# Designing a nanobody against a Nostoc tetratricopeptide repeat protein

The target, a tetratricopeptide repeat protein from Nostoc (possibly a single domain of it): MAIRLTDTPKVPTLTAEDFFNQGLDKQKKGDLQGAITAYTEAIRLNPNFAPAYYNRGVVRTELGDKKGAITDLQQAADIFKQQGKIEDYQKALEIINQLQK

The starting nanobody, numbered sequentially like the target: EVQLVESGGGLVQTGGSLRLSCTASGSISSFLNMGWYRQVPGTQYELVAGIVLASYKTYEDSVKGRFTISRDNAKNTLYLQMNSLKPEDTGMYYCAGLDLRLFKTSWGQGTQVTVSS

This is the structural model for those sequences.
């Protein structure tokens, strides 16, 4: 088998947003583990991408991983606070509070 | 339990516009994530546009620049403004949201969009 790099079609590079959208699709379809994988890849590509932490935390709640969920939601909250996104920060704190009851 | 009801679908010619509405029976702010999905019957749903948290908006590549998602909390309504419609946009459009209290996705019943050539 010969590999010819010059003959290979250029494949579009997936972005953090692309993996985040994959996570949203998987979550809505009930593929919760697949959603976590996709959100994790989005975070790897952009470690400051607060929505990916937020949604991974939500999926972890659905899976019963309360500790992992709180860790992710705290990270999302910290990023939102740094960005001045106060409503998003407050929503993340609301979920953390709900989980600790 | 908050219900979601879609409206605004219909028949439109290529190049036309429609605005879809998704009205919640209670407070729309009780949803963590909301979005519009579409489906051609017998196929998988695809995300069209979403609002995550309060303000982060995302769009499927094929609709970027043509569709705009927005939310009006005072009216308990999520909108999808669809411009420059193409026959490929034909499908059943569903509003969906992740309920904060239930950690469960609520779906509307759908509204049909048909774009004629």
């Amino acid at each position: 088998m010969a590999i010819r790099l010059t003959d290979t079609p250029k494949v579009p590079t997936l972005t953090a947003e692309d993996f985040f959208n994959q996570g949203l699709d998987k979550q809505k379809k009930g593929d919760l583990q697949g959603a976590i994988t996709a959100y994790t890849e989005a975070i790897r590509l952009n470690p400051n991408f607060a929505p990916a932490y937020y949604n991974r935390g939500v999926v972890r709640t659905e899976l019963g991983d309360k500790k992992g969920a709180i860790t992710d939601l705290q990270q999302a909250a910290d990023i939102f606070k740094q960005q001045g996104k106060i409503e998003d920060y407050q929503k993340a704190l609301e979920i953390i509070n709900q989980l600790q009851k | 339990e908050v219900q979601l009801v879609e409206s605004g679908g219909g028949l439109v010619q290529t190049g036309g516009s429609l605005r879809l509405s998704c009205t919640a029976s209670g407070s729309i702010s009780s949803f963590l994530n909301m979005g519009w999905y579409r489906q051609v019957p017998g196929t998988q749903y695809e995300l069209v546009a979403g609002i995550v948290l309060a303000s982060y908006k995302t769009y499927e590549d094929s609709v970027k620049g043509r569709f705009t998602i927005s939310r009006d909390n005072a009216k308990n309504t999520l909108y999808l403004q669809m411009n420059s419609l193409k026959p490929e946009d034909t499908g059943m459009y569903y509003c969906a949201g992740l309920d904060l209290r239930l950690f469960k996705t609520s779906w509307g019943q759908g509204t049909q969009v048909t774009v004629s050539s």

All structures and binding outcomes here are computed, and none has been checked by experiment.

## Step 1: V to I at position 52, T to V at position 58

These two CDR2 substitutions were predicted to diminish binding relative to the starting design. The binder's V52 had rested against the target's F20, L24 and Y54, while its T58 hydrogen-bonded to the target's E17 and N21. Isoleucine adds bulk and valine lacks threonine's hydroxyl, but the variant could not be placed reliably on the target, so neither could be singled out. The start remained the running best.

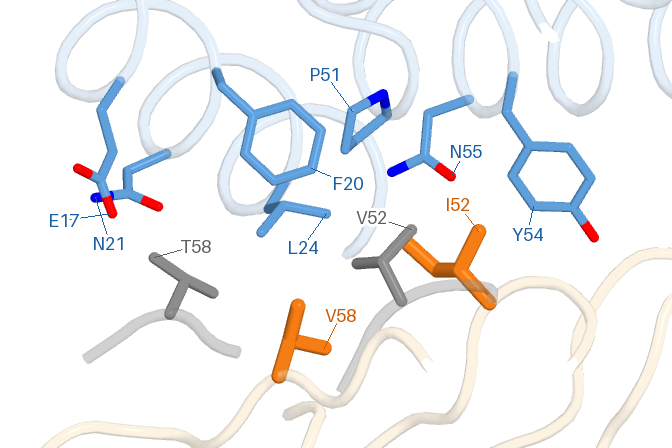
V to I at 52 and T to V at 58 near target F20, N21 and Y54, with old side chains in gray, new ones in orange and target residues in blue. Dashes in these pictures mark polar contacts in a single prediction; a bond that most other predictions lack is treated as absent in the text.

## Step 2: N to Y at position 33, F to N at position 103

Predicted binding diminished with this CDR1 and CDR3 pair, and it was dropped. The binder's N33 had hydrogen-bonded to the target's N55, and its F103 had leaned on the target's T61. The variant had no dependable bound structure. Crowding a small polar site or removing an aromatic surface could each have been responsible.

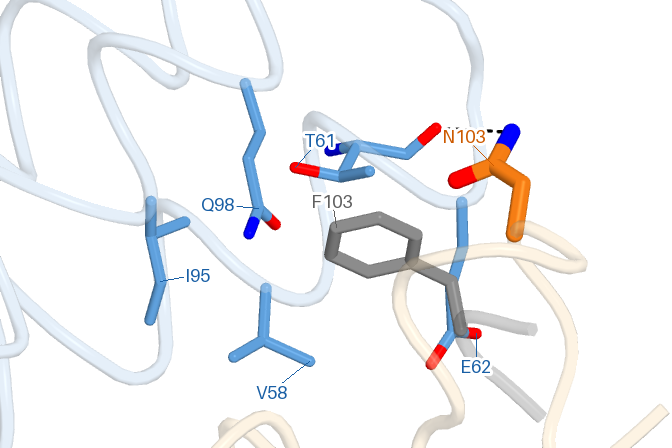
F to N at 103, with target T61, I95 and Q98.

## Step 3: L to E at position 32, N to F at position 33, A to R at position 54, A to W at position 96

Spanning all three CDRs, this set was predicted to diminish binding and was not kept. The binder's L32 had touched the target's hydrophobic V58 and I95, an unpromising place for a charge. Its N33 had bonded to target N55, its A54 had sat against target E87 with a backbone hydrogen bond to D88, and its A96 had only grazed target K28. No credible complex emerged to separate the effects.

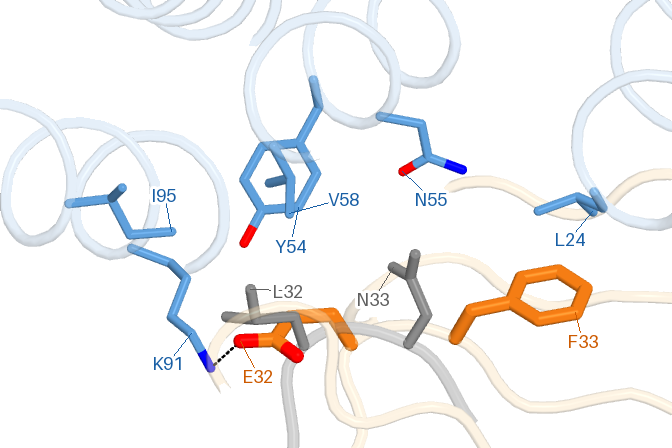
L to E at 32 and N to F at 33, with target N55, V58 and I95.

## Step 4: S to V at position 29, Y to A at position 56

Changing CDR1 and CDR2 this way diminished predicted binding, leaving the start in place. The binder's S29 had bonded to target K91 through the backbone, which need not depend on the side chain. The binder's Y56, however, had spread its ring across the target's F20, F49 and P51, a patch alanine is too small to cover. That is the likelier cost, though the variant's position on the target was uncertain.

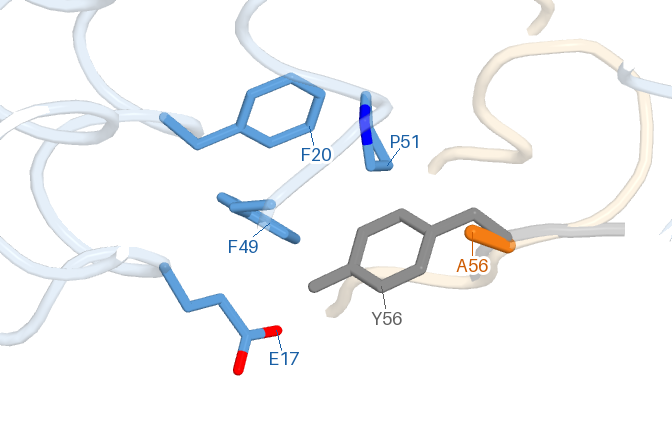
Y to A at 56 near target F20, F49 and P51, with the variant overlaid on the earlier pose.

## Step 5: L to F at position 53, Y to W at position 56

Enlarging both CDR2 residues was predicted to diminish binding, and the pair was discarded. The binder's L53 had nestled among the target's Y54, F80 and D88, and its Y56 had covered the F20 patch. Bigger rings may have overfilled either site, but there was no trustworthy arrangement to inspect.

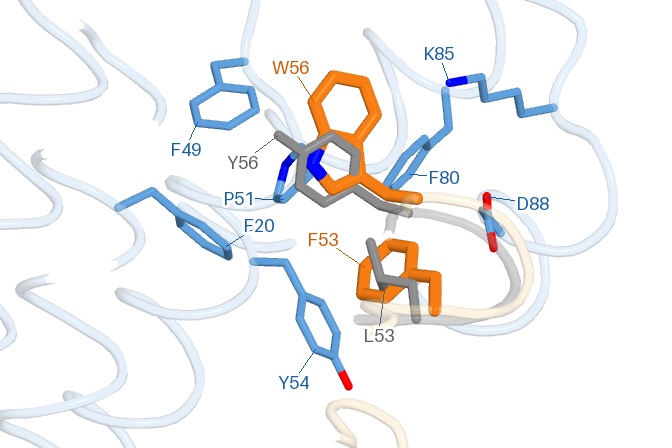
L to F at 53 and Y to W at 56, with target F20, F49, Y54 and F80.

## Step 6: L to G at position 53

On its own, glycine at this CDR2 site diminished predicted binding and was set aside. The variant found no clear placement. Glycine offers no side chain to the target's Y54 and F80 and makes a loop more flexible, either of which might explain the result.

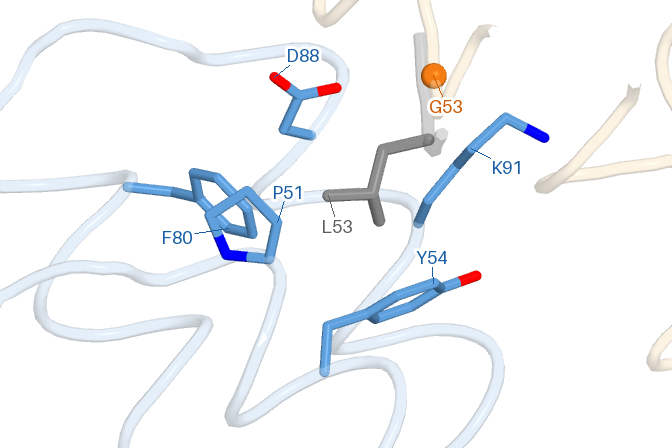
L to G at 53 near target Y54, F80 and D88, with the variant overlaid on the earlier pose.

## Step 7: L to D at position 53, L to F at position 98

The prediction for this CDR2 and CDR3 pair was diminished binding, so the start still led. An aspartate replacing the binder's L53 would bring negative charge close to the target's D88 and its aromatic neighbours. The binder's L98 had touched target V58, where a ring might fit differently. With the complex unresolved, both explanations remained tentative.

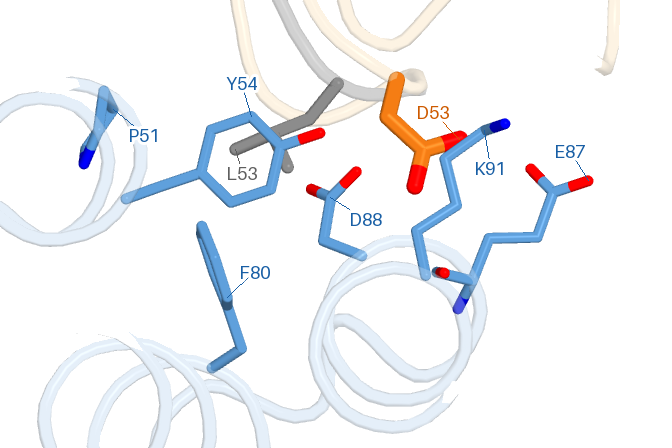
L to D at 53 near target Y54, F80 and D88, with the variant overlaid on the earlier pose.

## Step 8: L to S at position 53, R to S at position 101

Serines at these CDR2 and CDR3 sites left predicted binding about unchanged and were not adopted. The binder's L53 had met target Y54, F80 and D88, and its R101 had brushed target Q98, but neither serine kept a consistent partner. The nanobody shifted, also separating its L47 from target L24 and its V52 from target Y54. These losses do not explain why the outcome held level.

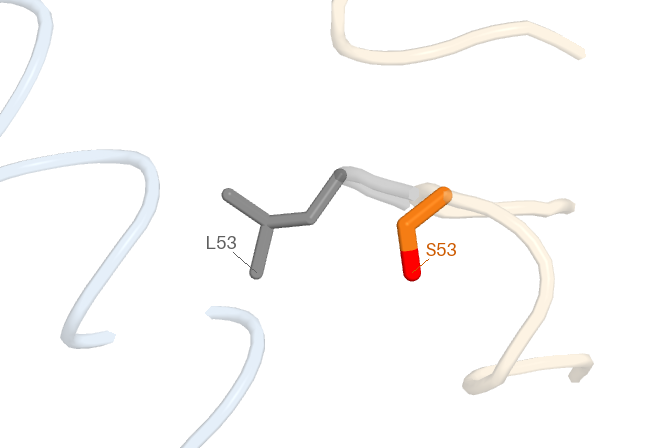
L to S at 53, with the old binder overlaid on the new pose and no target residue near enough to draw.

## Step 9: S to D at position 29, L to I at position 32, L to A at position 53, S to T at position 55

Together, these CDR1 and CDR2 substitutions were predicted to boost binding greatly, and the variant became the running best.

The binder's D29 kept the backbone hydrogen bond to target K91, and its negative charge may suit that lysine. Its I32 retained the target's V58 and I95 and also reached K91. Its A53 still met target Y54, F80 and D88 with just a methyl group. Its T55 preserved serine's hydrogen bond to target D88, adding a backbone bond and close packing there.

The binder's A54 also settled against D88, while its L98 left target V58. CDR2 seems to have fitted more snugly around D88, although no single substitution can take the credit.

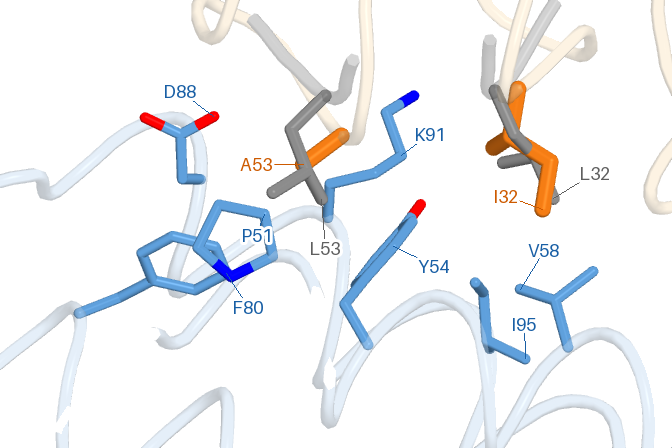
L to A at 53 and L to I at 32, with target Y54, V58, F80, K91 and I95.

## Step 10: L to I at position 100

This lone CDR3 substitution boosted predicted binding and was carried forward. Leucine had touched the target's I95, whereas isoleucine lay against both E94 and I95. The binder's F103 now reached I95 too, and its I32 gained a backbone hydrogen bond with target Y54. Branching closer to the backbone probably suited this helix surface and helped seat the neighbouring residues.

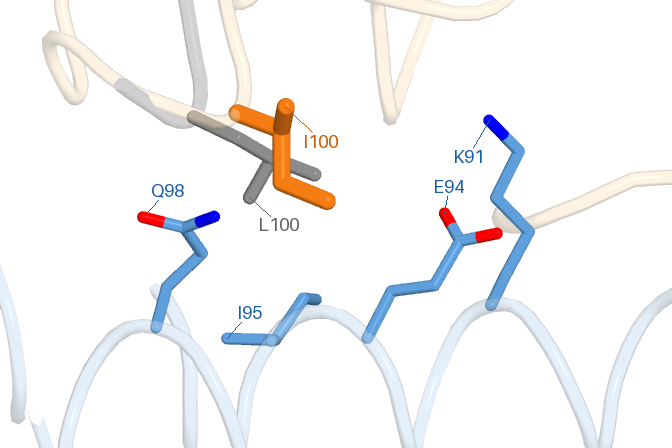
L to I at 100, with target E94, I95 and Q98.

## Step 11: F to P at position 31, A to G at position 54

Predicted binding diminished sharply with this CDR1 and CDR2 pair, which was dropped. The binder's F31 had only skimmed target K91, but its A54 had fitted against target E87 and D88, with a backbone bond to the latter. Proline restricts a backbone and glycine loosens it, so either loop may have lost its shape. The variant gave no reliable complex to show which.

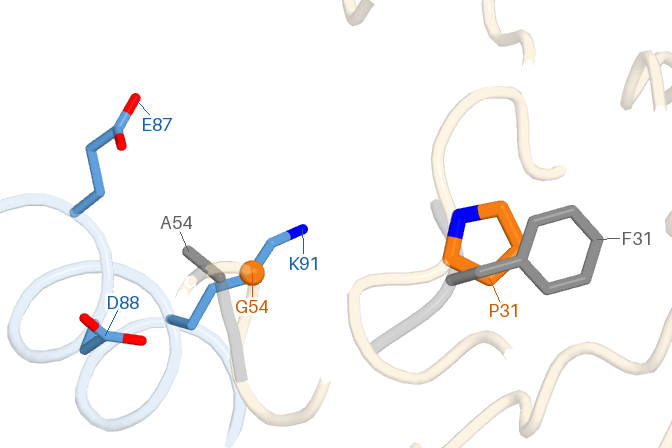
A to G at 54 and F to P at 31 near target E87, D88 and K91, with the variant overlaid on the earlier pose.

## Step 12: T to D at position 55

Aspartate at this CDR2 position was predicted to diminish binding, so threonine stayed. Of threonine's interactions with target D88, only the backbone hydrogen bond survived. Replacing a hydroxyl donor with a like charge is the probable cause. The contacts gained in step 10 also vanished, and a new salt bridge between binder K64 and target E17 did not compensate.

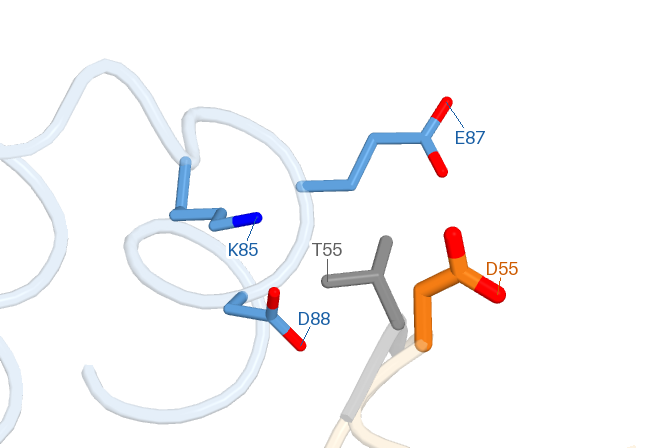
T to D at 55, with target K85, E87 and D88.

## Step 13: T to P at position 55, Y to L at position 56

These adjacent CDR2 substitutions greatly diminished predicted binding and were not retained. Proline has neither the hydroxyl nor the backbone NH that the binder's T55 could offer target D88. Leucine lacks the flat ring that the binder's Y56 had laid over target F20, F49 and P51. Either loss could matter, and no convincing bound arrangement remained.

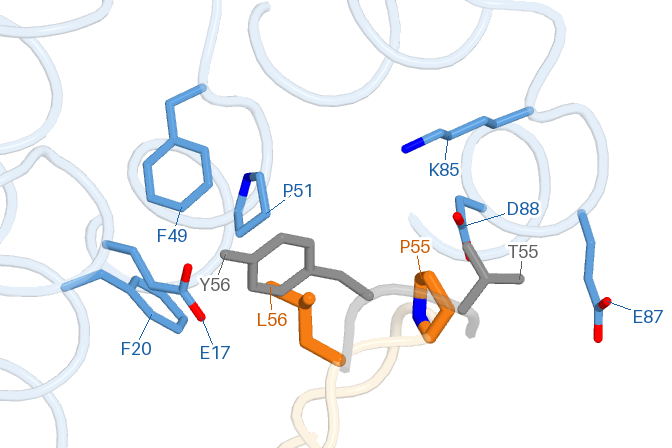
Y to L at 56 and T to P at 55, with target F20, F49, P51 and D88.

## Step 14: F to L at position 31, A to L at position 54, Y to S at position 56, Y to W at position 59

This set in CDR1 and CDR2 was predicted to diminish binding substantially, leaving the step 10 design as the running best. The binder's S56 abandoned the F20 patch and hydrogen-bonded to target K85 and D88. Its L54 kept target E87 and the backbone bond to D88, but pressed against K91 in place of D88. Its L31 lost the faint contact with K91, while its W59 turned a glancing contact with target N21 into a backbone bond.

Elsewhere, the binder's A53 left target F80, and its I32 left target I95 and traded its bond to Y54 for packing. The new polar contacts apparently could not replace the lost hydrophobic ones.

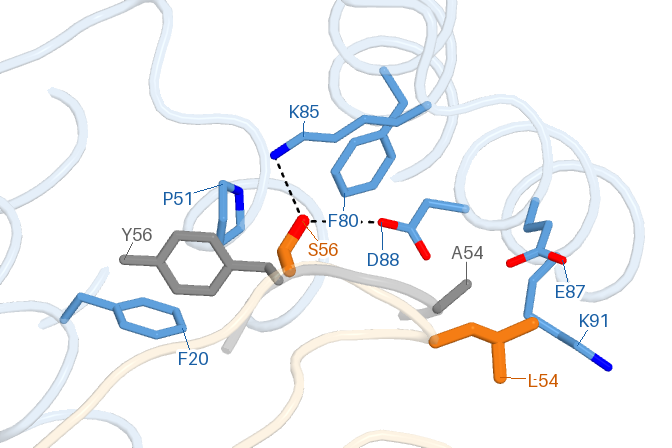
Y to S at 56 and A to L at 54, with target F20, K85, E87 and D88.

## Step 15: V to I at position 52, L to T at position 102

A boost in predicted binding followed this CDR2 and CDR3 pair, making it the running best. The binder's V52 had touched target F20, P51 and Y54, and I52 kept the two aromatics, which suit a hydrophobic side chain. Neither residue at binder position 102 engaged the target consistently. The binder's F31 and framework Y45 gained backbone bonds with target K91 and K28 respectively, while its W107 left K28. The contacts do not reveal which substitution helped.

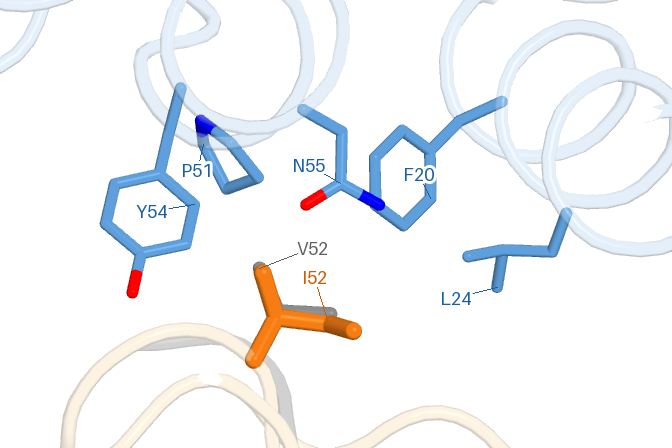
V to I at 52, with target F20, P51 and Y54.

## Step 16: I to L at position 28, T to V at position 58

These CDR1 and CDR2 substitutions were predicted to boost binding and were kept. The binder's L28 grazed target K91, where isoleucine had had no regular partner. Its V58 gave up threonine's hydrogen bond to target N21 but stayed against L24, a natural partner for valine. The binder's I32 gained packing with target Y54, while its Y37 and F103 left target K28 and Q98 respectively. These mixed changes do not clearly account for the gain.

The design now held both substitutions that had diminished predicted binding in step 1, suggesting that their effect depended on the surrounding sequence.

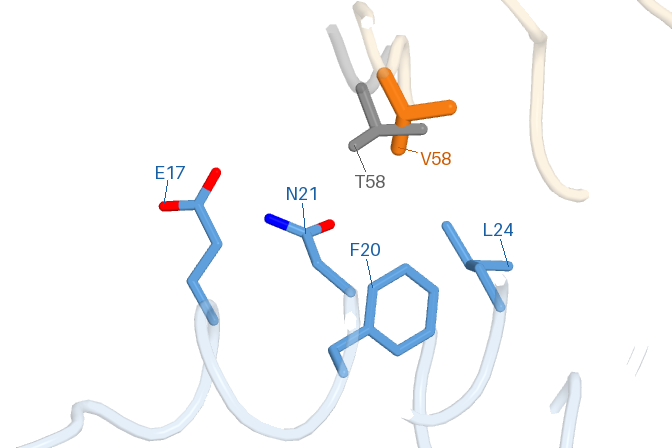
T to V at 58, with target E17, F20, N21 and L24.

## What this target wants from a binder

The best design combined steps 9, 10, 15 and 16. Its interface was modelled with confidence, and its predicted binding was far better than the start's.

Its sequence: EVQLVESGGGLVQTGGSLRLSCTASGSLDSFINMGWYRQVPGTQYELVAGIIAATYKVYEDSVKGRFTISRDNAKNTLYLQMNSLKPEDTGMYYCAGLDIRTFKTSWGQGTQVTVSS

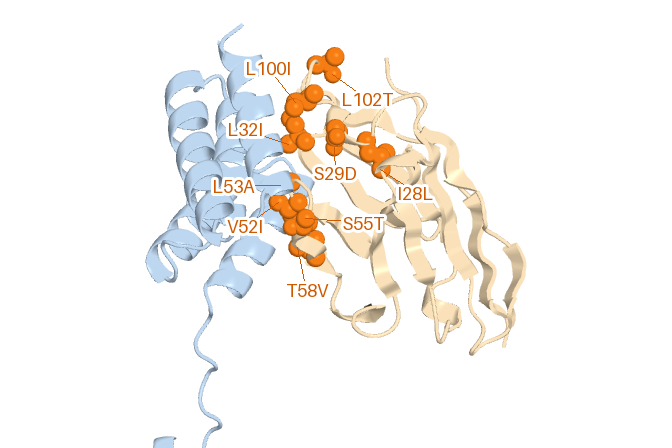
The final complex, with the target in pale blue, the binder in pale orange and the side chains changed from the start as orange spheres.

The predictions favored a compact CDR2 around the target's D88: alanine at binder position 53 against target Y54 and F80, alanine at 54 beside target E87, and threonine at 55 to hydrogen-bond with D88. They also favored tyrosine at binder position 56 over target F20, F49 and P51. Every variant replacing it fared worse, though each carried other substitutions.

Branched hydrophobic residues suited the neighbouring surfaces, with binder I32 on target Y54 and I95, and binder I100 on target E94, I95 and Q98, supported by binder F103 on target T61, I95 and L99. Binder I52 and V58, against target F20 and L24 respectively, were favored only in the later background. Polar anchors came from binder N33 to target N55, and from backbone bonds linking binder D29 and F31 to target K91.

The predictions argued against negative charge facing D88, glycine or proline at binder positions 53 to 55, and giving up hydrophobic coverage for scattered hydrogen bonds. Only glycine at 53, aspartate at 55 and isoleucine at 100 were tried alone, so the other preferences rest on combinations.